The target, a Txe/YoeB family addiction module toxin from Longimicrobium sp.: MSSSGSIMTAAKRRADEPATSPAVPKEDRQAIVFSRFRQDLAWWIGSSPRTALRVMRLVEEIVRDPYFGTGKPEGLKHDKLGSWSRRITDSDRLIYLVQGASVYFLAARWHYERR

The starting design, an 87-residue minibinder: MEKEVLEAIEDLVIKILSGEPLSEENLKAVKRLLKAYEKFLKKTNNSEQLEKLKEILKKIPDKTSDPSEAIEALLKAIIEFIKEIKQ

This is the structural model for those sequences.
Amino acid sequence: MSSSGSIMTAAKRRADEPATSPAVPKEDRQAIVFSRFRQDLAWWIGSSPRTALRVMRLVEEIVRDPYFGTGKPEGLKHDKLGSWSRRITDSDRLIYLVQGASVYFLAARWHYERR
Amino acid sequence: MEKEVLEAIEDLVIKILSGEPLSEENLKAVKRLLKAYEKFLKKTNNSEQLEKLKEILKKIPDKTSDPSEAIEALLKAIIEFIKEIKQ
Repeated sequence: MSSSGSIMTAAKRRADEPATSPAVPKEDRQAIVFSRFRQDLAWWIGSSPRTALRVMRLVEEIVRDPYFGTGKPEGLKHDKLGSWSRRITDSDRLIYLVQGASVYFLAARWHYERR
Repeated sequence: MEKEVLEAIEDLVIKILSGEPLSEENLKAVKRLLKAYEKFLKKTNNSEQLEKLKEILKKIPDKTSDPSEAIEALLKAIIEFIKEIKQ
């Protein structure tokens, strides 16, 4: 039905939530920040301010459109809950959770081990 | 105290959402942390939050073998509770 938006081929991109409304452009979601995220950001500010700025750019992108943007948005194992990641560096991820009109920013220095 | 308990709850939620296998140990840890926070809420007469936490405690499965759906319902309830506390 909604044919807007070119198909993005970003790795493991998930469609918008299967429910159904067209995406509302430029809608900022409420940001809710876990303590781990604040601590991670403080760590980046002290160790690599340039990376801290990238984290904040990702936050701004995510509150506007949590499903499309830079850092290769990728749904996580519990994607029914709305859990997602973005790449900050080769090894570090920003972890967030989309719940209705809110985005929870969970971590900004998460490491995955290769499988 | 109560901040440390909340941070520990947050850390477990993040680990589970990020794909750590859910184990009996993690489930027991979640239960212990929620009960510790319940004690804090009783001491501070925080009755609205206390009632919400009691509902979450009812959702904790007794057995671990349970798969994604019970765990996801539990995580959703915990996340909503954390939102209430931080607002």

The site centred on the target's strands, including I32, S83, L97, Y104 and L106. Around them lay helical residues S35, R36 and L81 and loop residues F34, H78 and W110. The binder met this surface with helices 1 and 4.

Every structure and outcome here was computed, and none was measured. Each round made substitutions in the best design so far, the incumbent, and was judged against it.

## Round 1: The C-terminal tip

With K86R and Q87K, the design came out behind in the prediction. At the end of helix 4, K86 had packed on target F34, whereas arginine only grazed target I32 and V33. Position 87 lost its faint contacts, and binder K83 came away from target I32 and Y104. Looser packing at this end may explain the result.

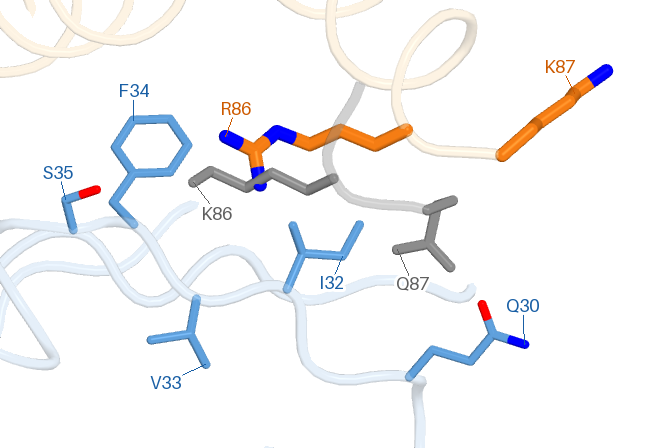
K86R and Q87K near target I32, V33 and F34, with old side chains gray, new ones orange and target residues blue. Throughout, dashed lines are the polar contacts of just the one model drawn; a bond that most other predictions lack is treated as absent in the text.

## Round 2: Positions 82 and 86

I82V and K86E made a far poorer predicted binder, with no reliable placement on the target. Both original helix 4 residues had rested against target F34. Valine is a carbon shorter than isoleucine, and glutamate reverses lysine's charge, so either could have disturbed the cover over that ring.

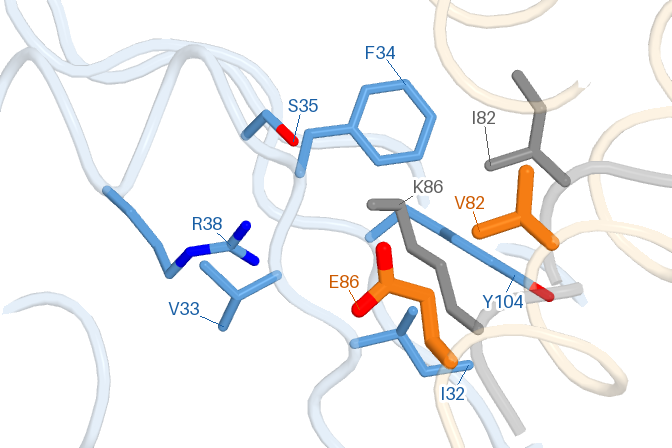
I82V and K86E beside target V33, F34 and S35.

## Round 3: Along helix 4

After E72T, I79A and E80T, the modelled interface deteriorated sharply, and the binder's position became uncertain. E72 had hydrogen-bonded to target H78, I79 had packed on target L97 and Y104, and E80 had been marginal. Alanine's inability to fill that hydrophobic space was a plausible cause, though it was not tested alone.

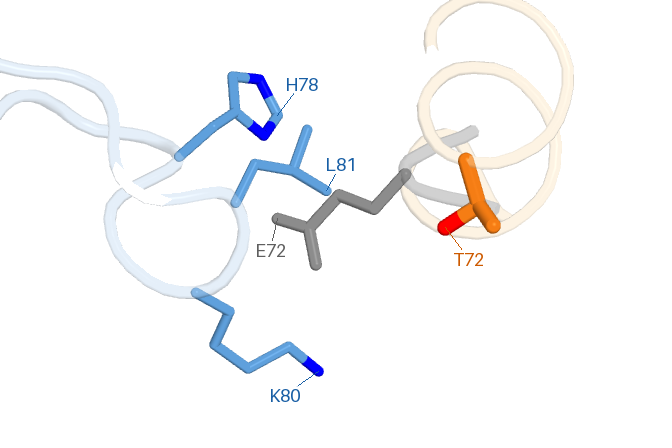
E72T near target H78, K80 and L81, overlaid on the earlier design's pose.

## Round 4: Helix 1 and its loop

E10D, I16V and G19D were expected to reduce affinity greatly. No convincing complex emerged. I16 and loop residue G19 had scarcely met the target, but E10 had packed on target F34 and hydrogen-bonded to the backbone of target S35. Aspartate keeps the charge with less reach, perhaps too little here.

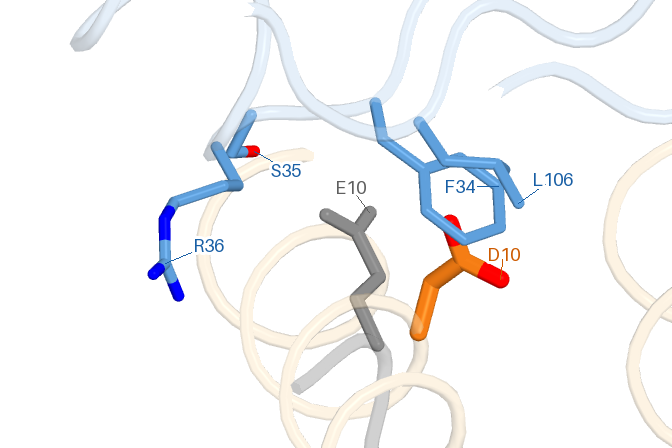
E10D beside target F34, S35 and R36, overlaid on the earlier design's pose.

## Round 5: Positions 14, 18 and 30

I14T, S18G and V30L made the modelled interaction much stronger, and this design became the incumbent. In helix 1, I14 had contacted target F34, R36, L106 and W110, while threonine kept only L106 and W110. Glycine gave up most of serine's packing on W110. Position 30, in helix 2, stayed clear of the target.

Elsewhere, binder L17 gained packing on target L106 and binder K86 hydrogen-bonded to the backbone of target V33, although binder D11 lost its salt bridge to target R36. Smaller side chains may have let helix 1 settle differently, but the credit belonged to the whole set.

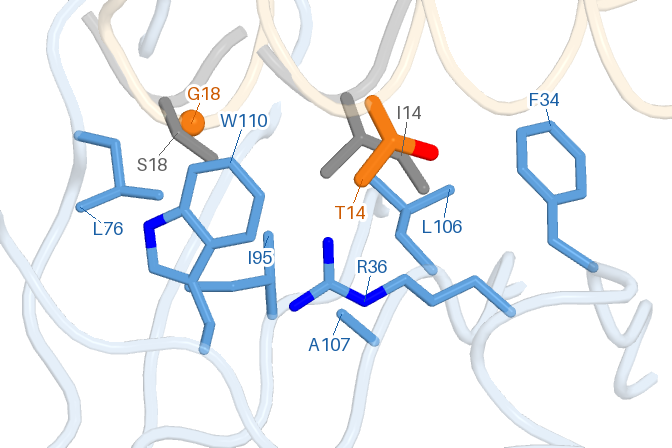
I14T and S18G near target F34, R36, L106 and W110.

## Round 6: Positions 75 and 79

The modelled interface improved with L75I and I79M, and both were carried forward. Position 75 packed on target L81 as before. M79 retained isoleucine's contacts with target L97 and Y104, reached target F34 as well, and made a backbone hydrogen bond with Y104. Nearby, binder K76 engaged target Q99. Methionine's long, flexible chain probably suited the space between the aromatic rings better than a branched one.

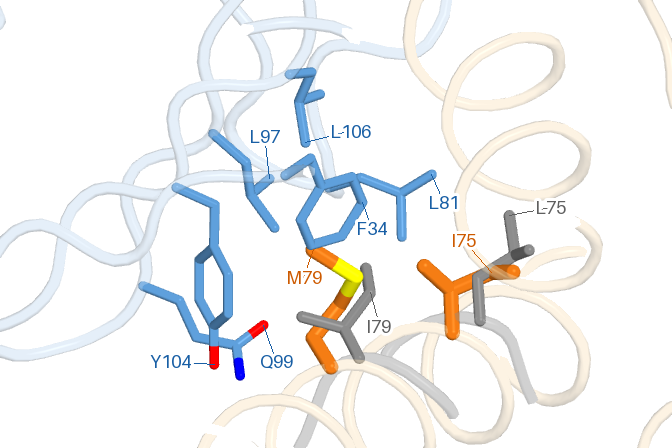
L75I and I79M among target F34, L81, L97 and Y104.

## Round 7: Positions 7, 11 and 79

E7H, D11Y and M79I came out far behind in the prediction. The helix 1 contacts hardly changed: position 7 still packed on target S35, and position 11 still skimmed target R36. Isoleucine at 79, however, lost target F34 and the hydrogen bond with target Y104, while binder K76 and E80 let go of target Q99. That supported a role for methionine, although removing acidic residues from helix 1 could also have mattered.

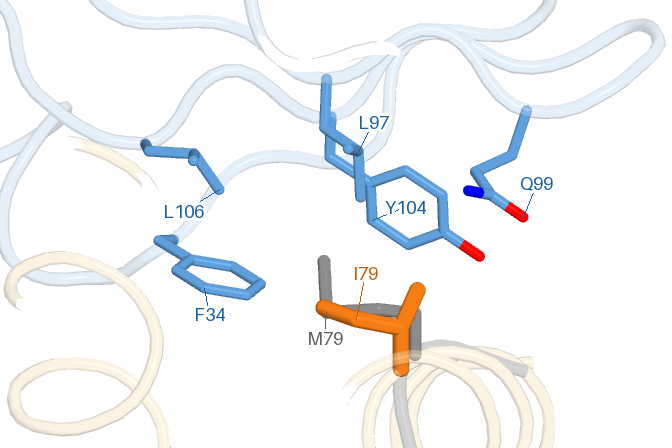
M79I near target F34, L97, Q99 and Y104.

## Round 8: Positions 11, 53 and 72

D11E, L53I and E72K left predicted binding about the same, so the incumbent stayed. The longer E11 restored the salt bridge to target R36, and K72 packed on target K80 and L81 just as glutamate had. Position 53, in helix 3, made no lasting contact, and binder I75 lost target L81. Position 72 apparently did not require a negative charge.

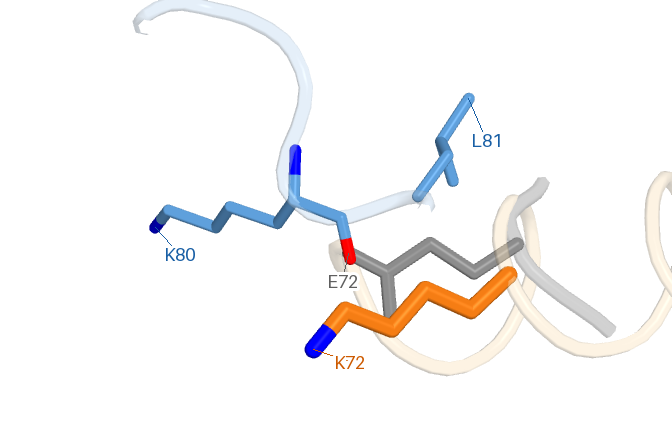
E72K beside target K80 and L81.

## Round 9: Positions 18, 72 and 80

G18F, E72F and E80L yielded neither a better nor a poorer predicted binder, and were not kept. F18 packed broadly on target L76, S83, W84, I95, L106 and W110, and F72 added target H78. Against that, binder L17 lost target S83 and L106, position 18 lost its backbone hydrogen bond to target Y112, and leucine could not keep E80's bond to target Q99. The new packing seemed to trade one set of contacts for another.

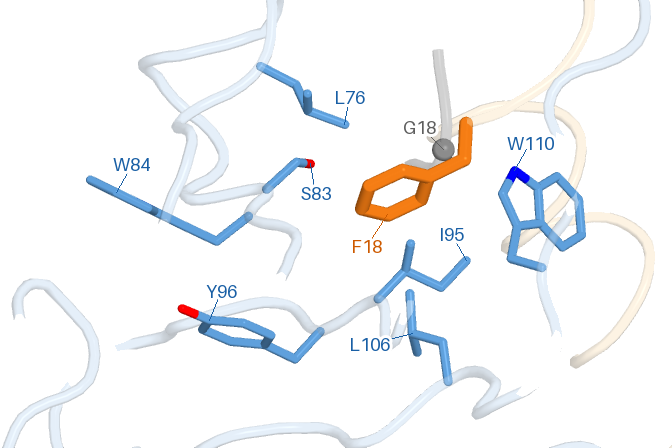
G18F among target L76, S83, W84, I95, L106 and W110.

## Round 10: Helices 2 and 3

A29K and K52E were expected to enhance affinity, and the variant took over as incumbent. Neither position had steady contact with the target before or after. In the loop following helix 1, binder E20 gained a backbone hydrogen bond with target H78, and binder L22 packed on the same histidine. Binder E72 lost target K80, and binder I75 lost target L81. Any effect was presumably indirect, and the contacts did not reveal how it arose.

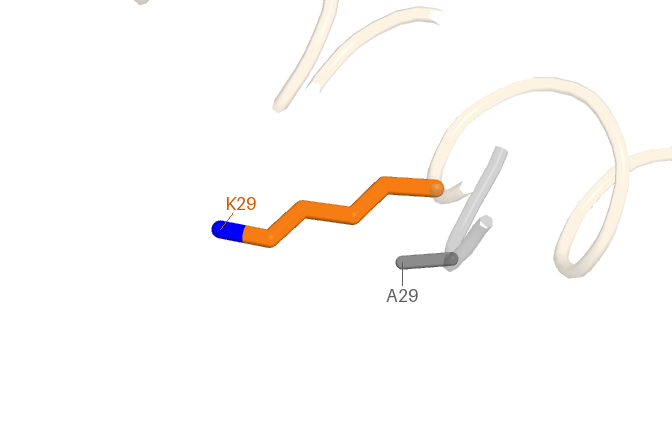
A29K, with no target residue close enough to be drawn.

## Round 11: Positions 72 and 79

E72D and M79K weakened the modelled interaction drastically, leaving no dependable binding arrangement. E72 had packed on target L81, and M79 had sat among target F34, L97 and Y104. Lysine resembles methionine in length, but burying its charge in such a hydrophobic spot was probably costly. The shorter side chain at 72 may have contributed.

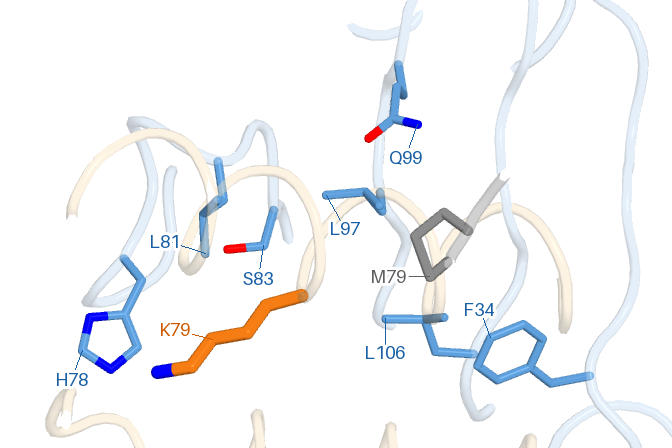
M79K near target F34, L81 and L97, overlaid on the earlier design's pose.

## Round 12: Positions 18 and 21

With G18N and P21L, the design fell far behind in the prediction and had no well-defined pose. G18 had only brushed target L76, W110 and Y112, and P21 had brushed target H78. Since phenylalanine had been accommodated at 18, size alone was an unlikely explanation. Asparagine's polarity, or a loop no longer stiffened by proline, might have been responsible.

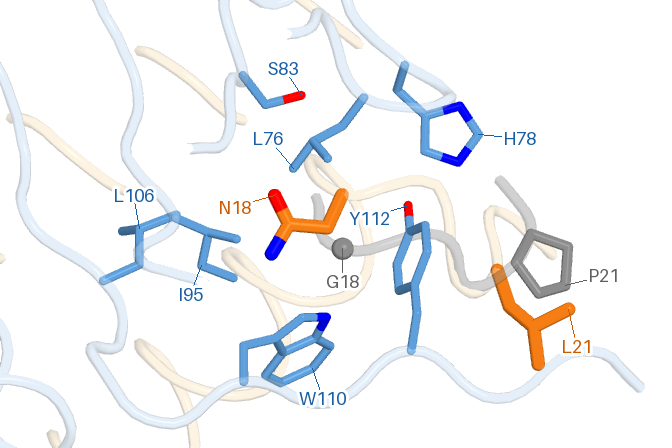
G18N and P21L near target L76, H78, W110 and Y112, overlaid on the earlier design's pose.

## Round 13: Positions 10 and 20

The modelled interface deteriorated severely with E10D and E20K. The binder could not be placed with confidence. E10 had been hydrogen-bonding to both the backbone and side chain of target S35, while E20 had bonded to target H78 through its own backbone, which lysine could in principle also do. As in round 4, suspicion fell on aspartate's short reach, without proof.

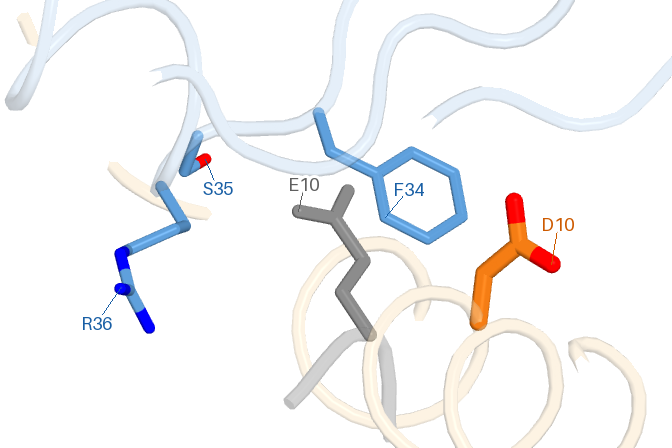
E10D next to target F34, S35 and R36, overlaid on the earlier design's pose.

## Round 14: Positions 11 and 86

D11F and K86L produced a much poorer predicted binder, whose docking was unresolved. D11 had been peripheral, near target R36. K86 had laid its chain against target I32 and hydrogen-bonded to the backbone of target V33. Leucine's side chain cannot donate such a bond, a possible cause alongside the new phenylalanine at a polar edge.

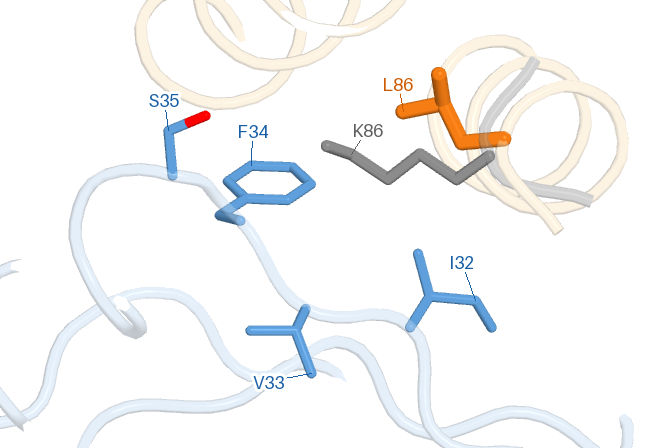
K86L beside target I32, V33 and F34, overlaid on the earlier design's pose.

## Round 15: Positions 10, 19 and 83

A large reduction in affinity was expected from E10L, G19T and K83L. The model offered no trustworthy complex. Binder K83 had packed on target I32 and Y104 and hydrogen-bonded to target S102. Leucine removed the polar tip there and at 10, which had bonded to target S35, while threonine may have strained the loop at 19.

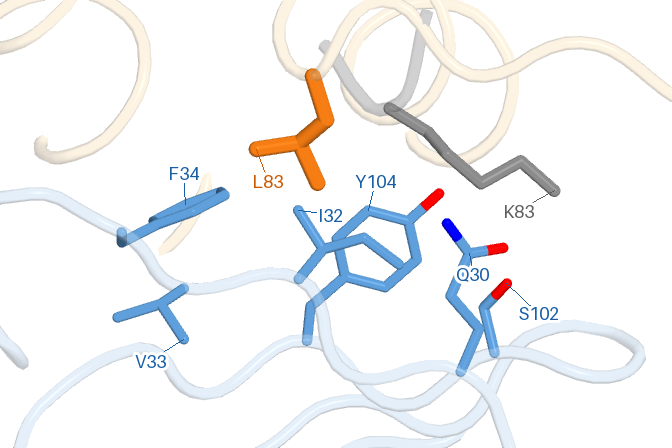
K83L near target I32, S102 and Y104, overlaid on the earlier design's pose.

## Round 16: Positions 19 and 76

G19F and K76M made the modelled interaction far weaker, and no clear pose remained. G19 had lain lightly against target K77 and H78. Binder K76 had packed on target Q99 and bonded to it through the backbone, both feasible for methionine. The contacts therefore explained little, though losing glycine's freedom in the loop was one possibility.

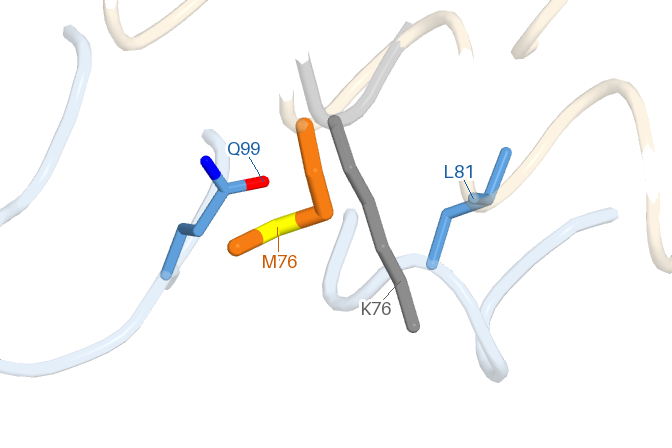
K76M near target L81 and Q99, overlaid on the earlier design's pose.

## Round 17: Positions 14 and 86

T14I and K86E put the design far behind in the prediction. Isoleucine added target I95 to threonine's contacts with L106 and W110, and binder D11 regained its salt bridge to target R36. Yet binder E10 lost the backbone of target S35, and binder L17 lost target L97. E86 bonded to the S35 backbone instead, giving up lysine's hold on target I32 and V33. The binder seemed to have shifted, with either substitution potentially responsible.

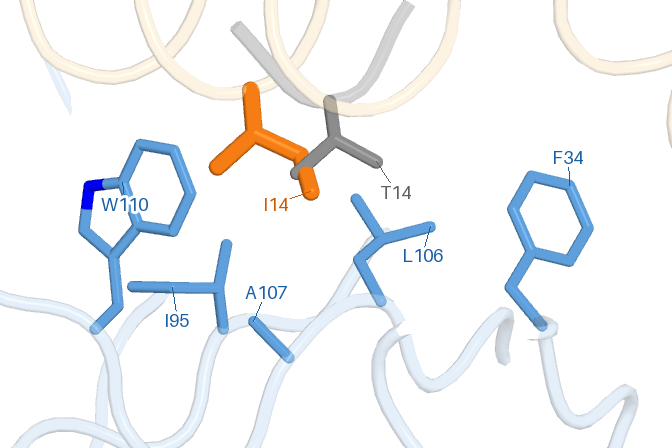
T14I near target F34, I95, L106 and W110.

## Round 18: Positions 18, 19 and 82

G18V, G19Y and I82V gave a poorer predicted binder. Where the glycines had made only light contact, V18 and Y19 packed on target W110 and Y112, and Y19 hydrogen-bonded with target H78 and W110. V82 still packed on target F34. However, binder L17 lost target S83 and L106, as in round 9, and binder E20 lost its bond with H78. Bulk near the end of helix 1 may have pushed L17 away from the strands.

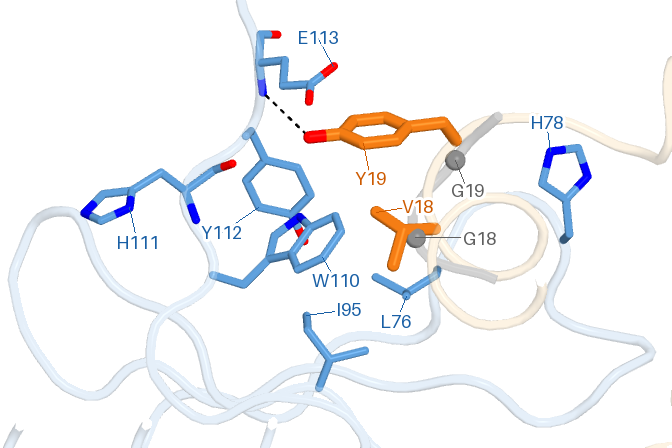
G18V and G19Y near target H78, W110 and Y112.

## What the predictions favor

The best design came from round 10 and was a far better predicted binder than the start, with a confidently modelled interface. It carried I14T, S18G, A29K, V30L, K52E, L75I and I79M.

Its sequence: MEKEVLEAIEDLVTKILGGEPLSEENLKKLKRLLKAYEKFLKKTNNSEQLEELKEILKKIPDKTSDPSEAIEALIKAIMEFIKEIKQ

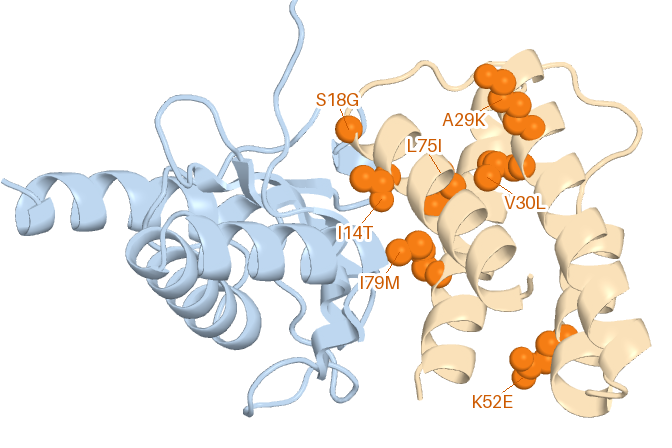
The final complex, with the target pale blue, the binder pale orange and side chains that differ from the start as orange spheres.

Substitutions always came in groups, so preferences at single positions remain inferences. The predictions favor a hydrophobic centre: binder M79 against target F34, L97 and Y104, I82 on F34, and L17 on target L81, S83, L97 and L106. Small residues at binder positions 14 and 18 appear to help L17 sit there.

Around that centre, they favor long side chains that both pack and hydrogen-bond: binder E10 at target F34 and S35, K83 at target I32, Y104 and S102, and K86 at I32 and the V33 backbone. Binder K76 and E80 hold target Q99, while E20 and L22 meet target H78. Position 72 accepted several long side chains, and the salt bridge to target R36 appeared dispensable.

The predictions argue against shortening E10, putting a small or charged residue at 79, or replacing K86 or G19. Extra bulk at the end of helix 1 brought no predicted gain when its new contacts came with the loss of those made by L17.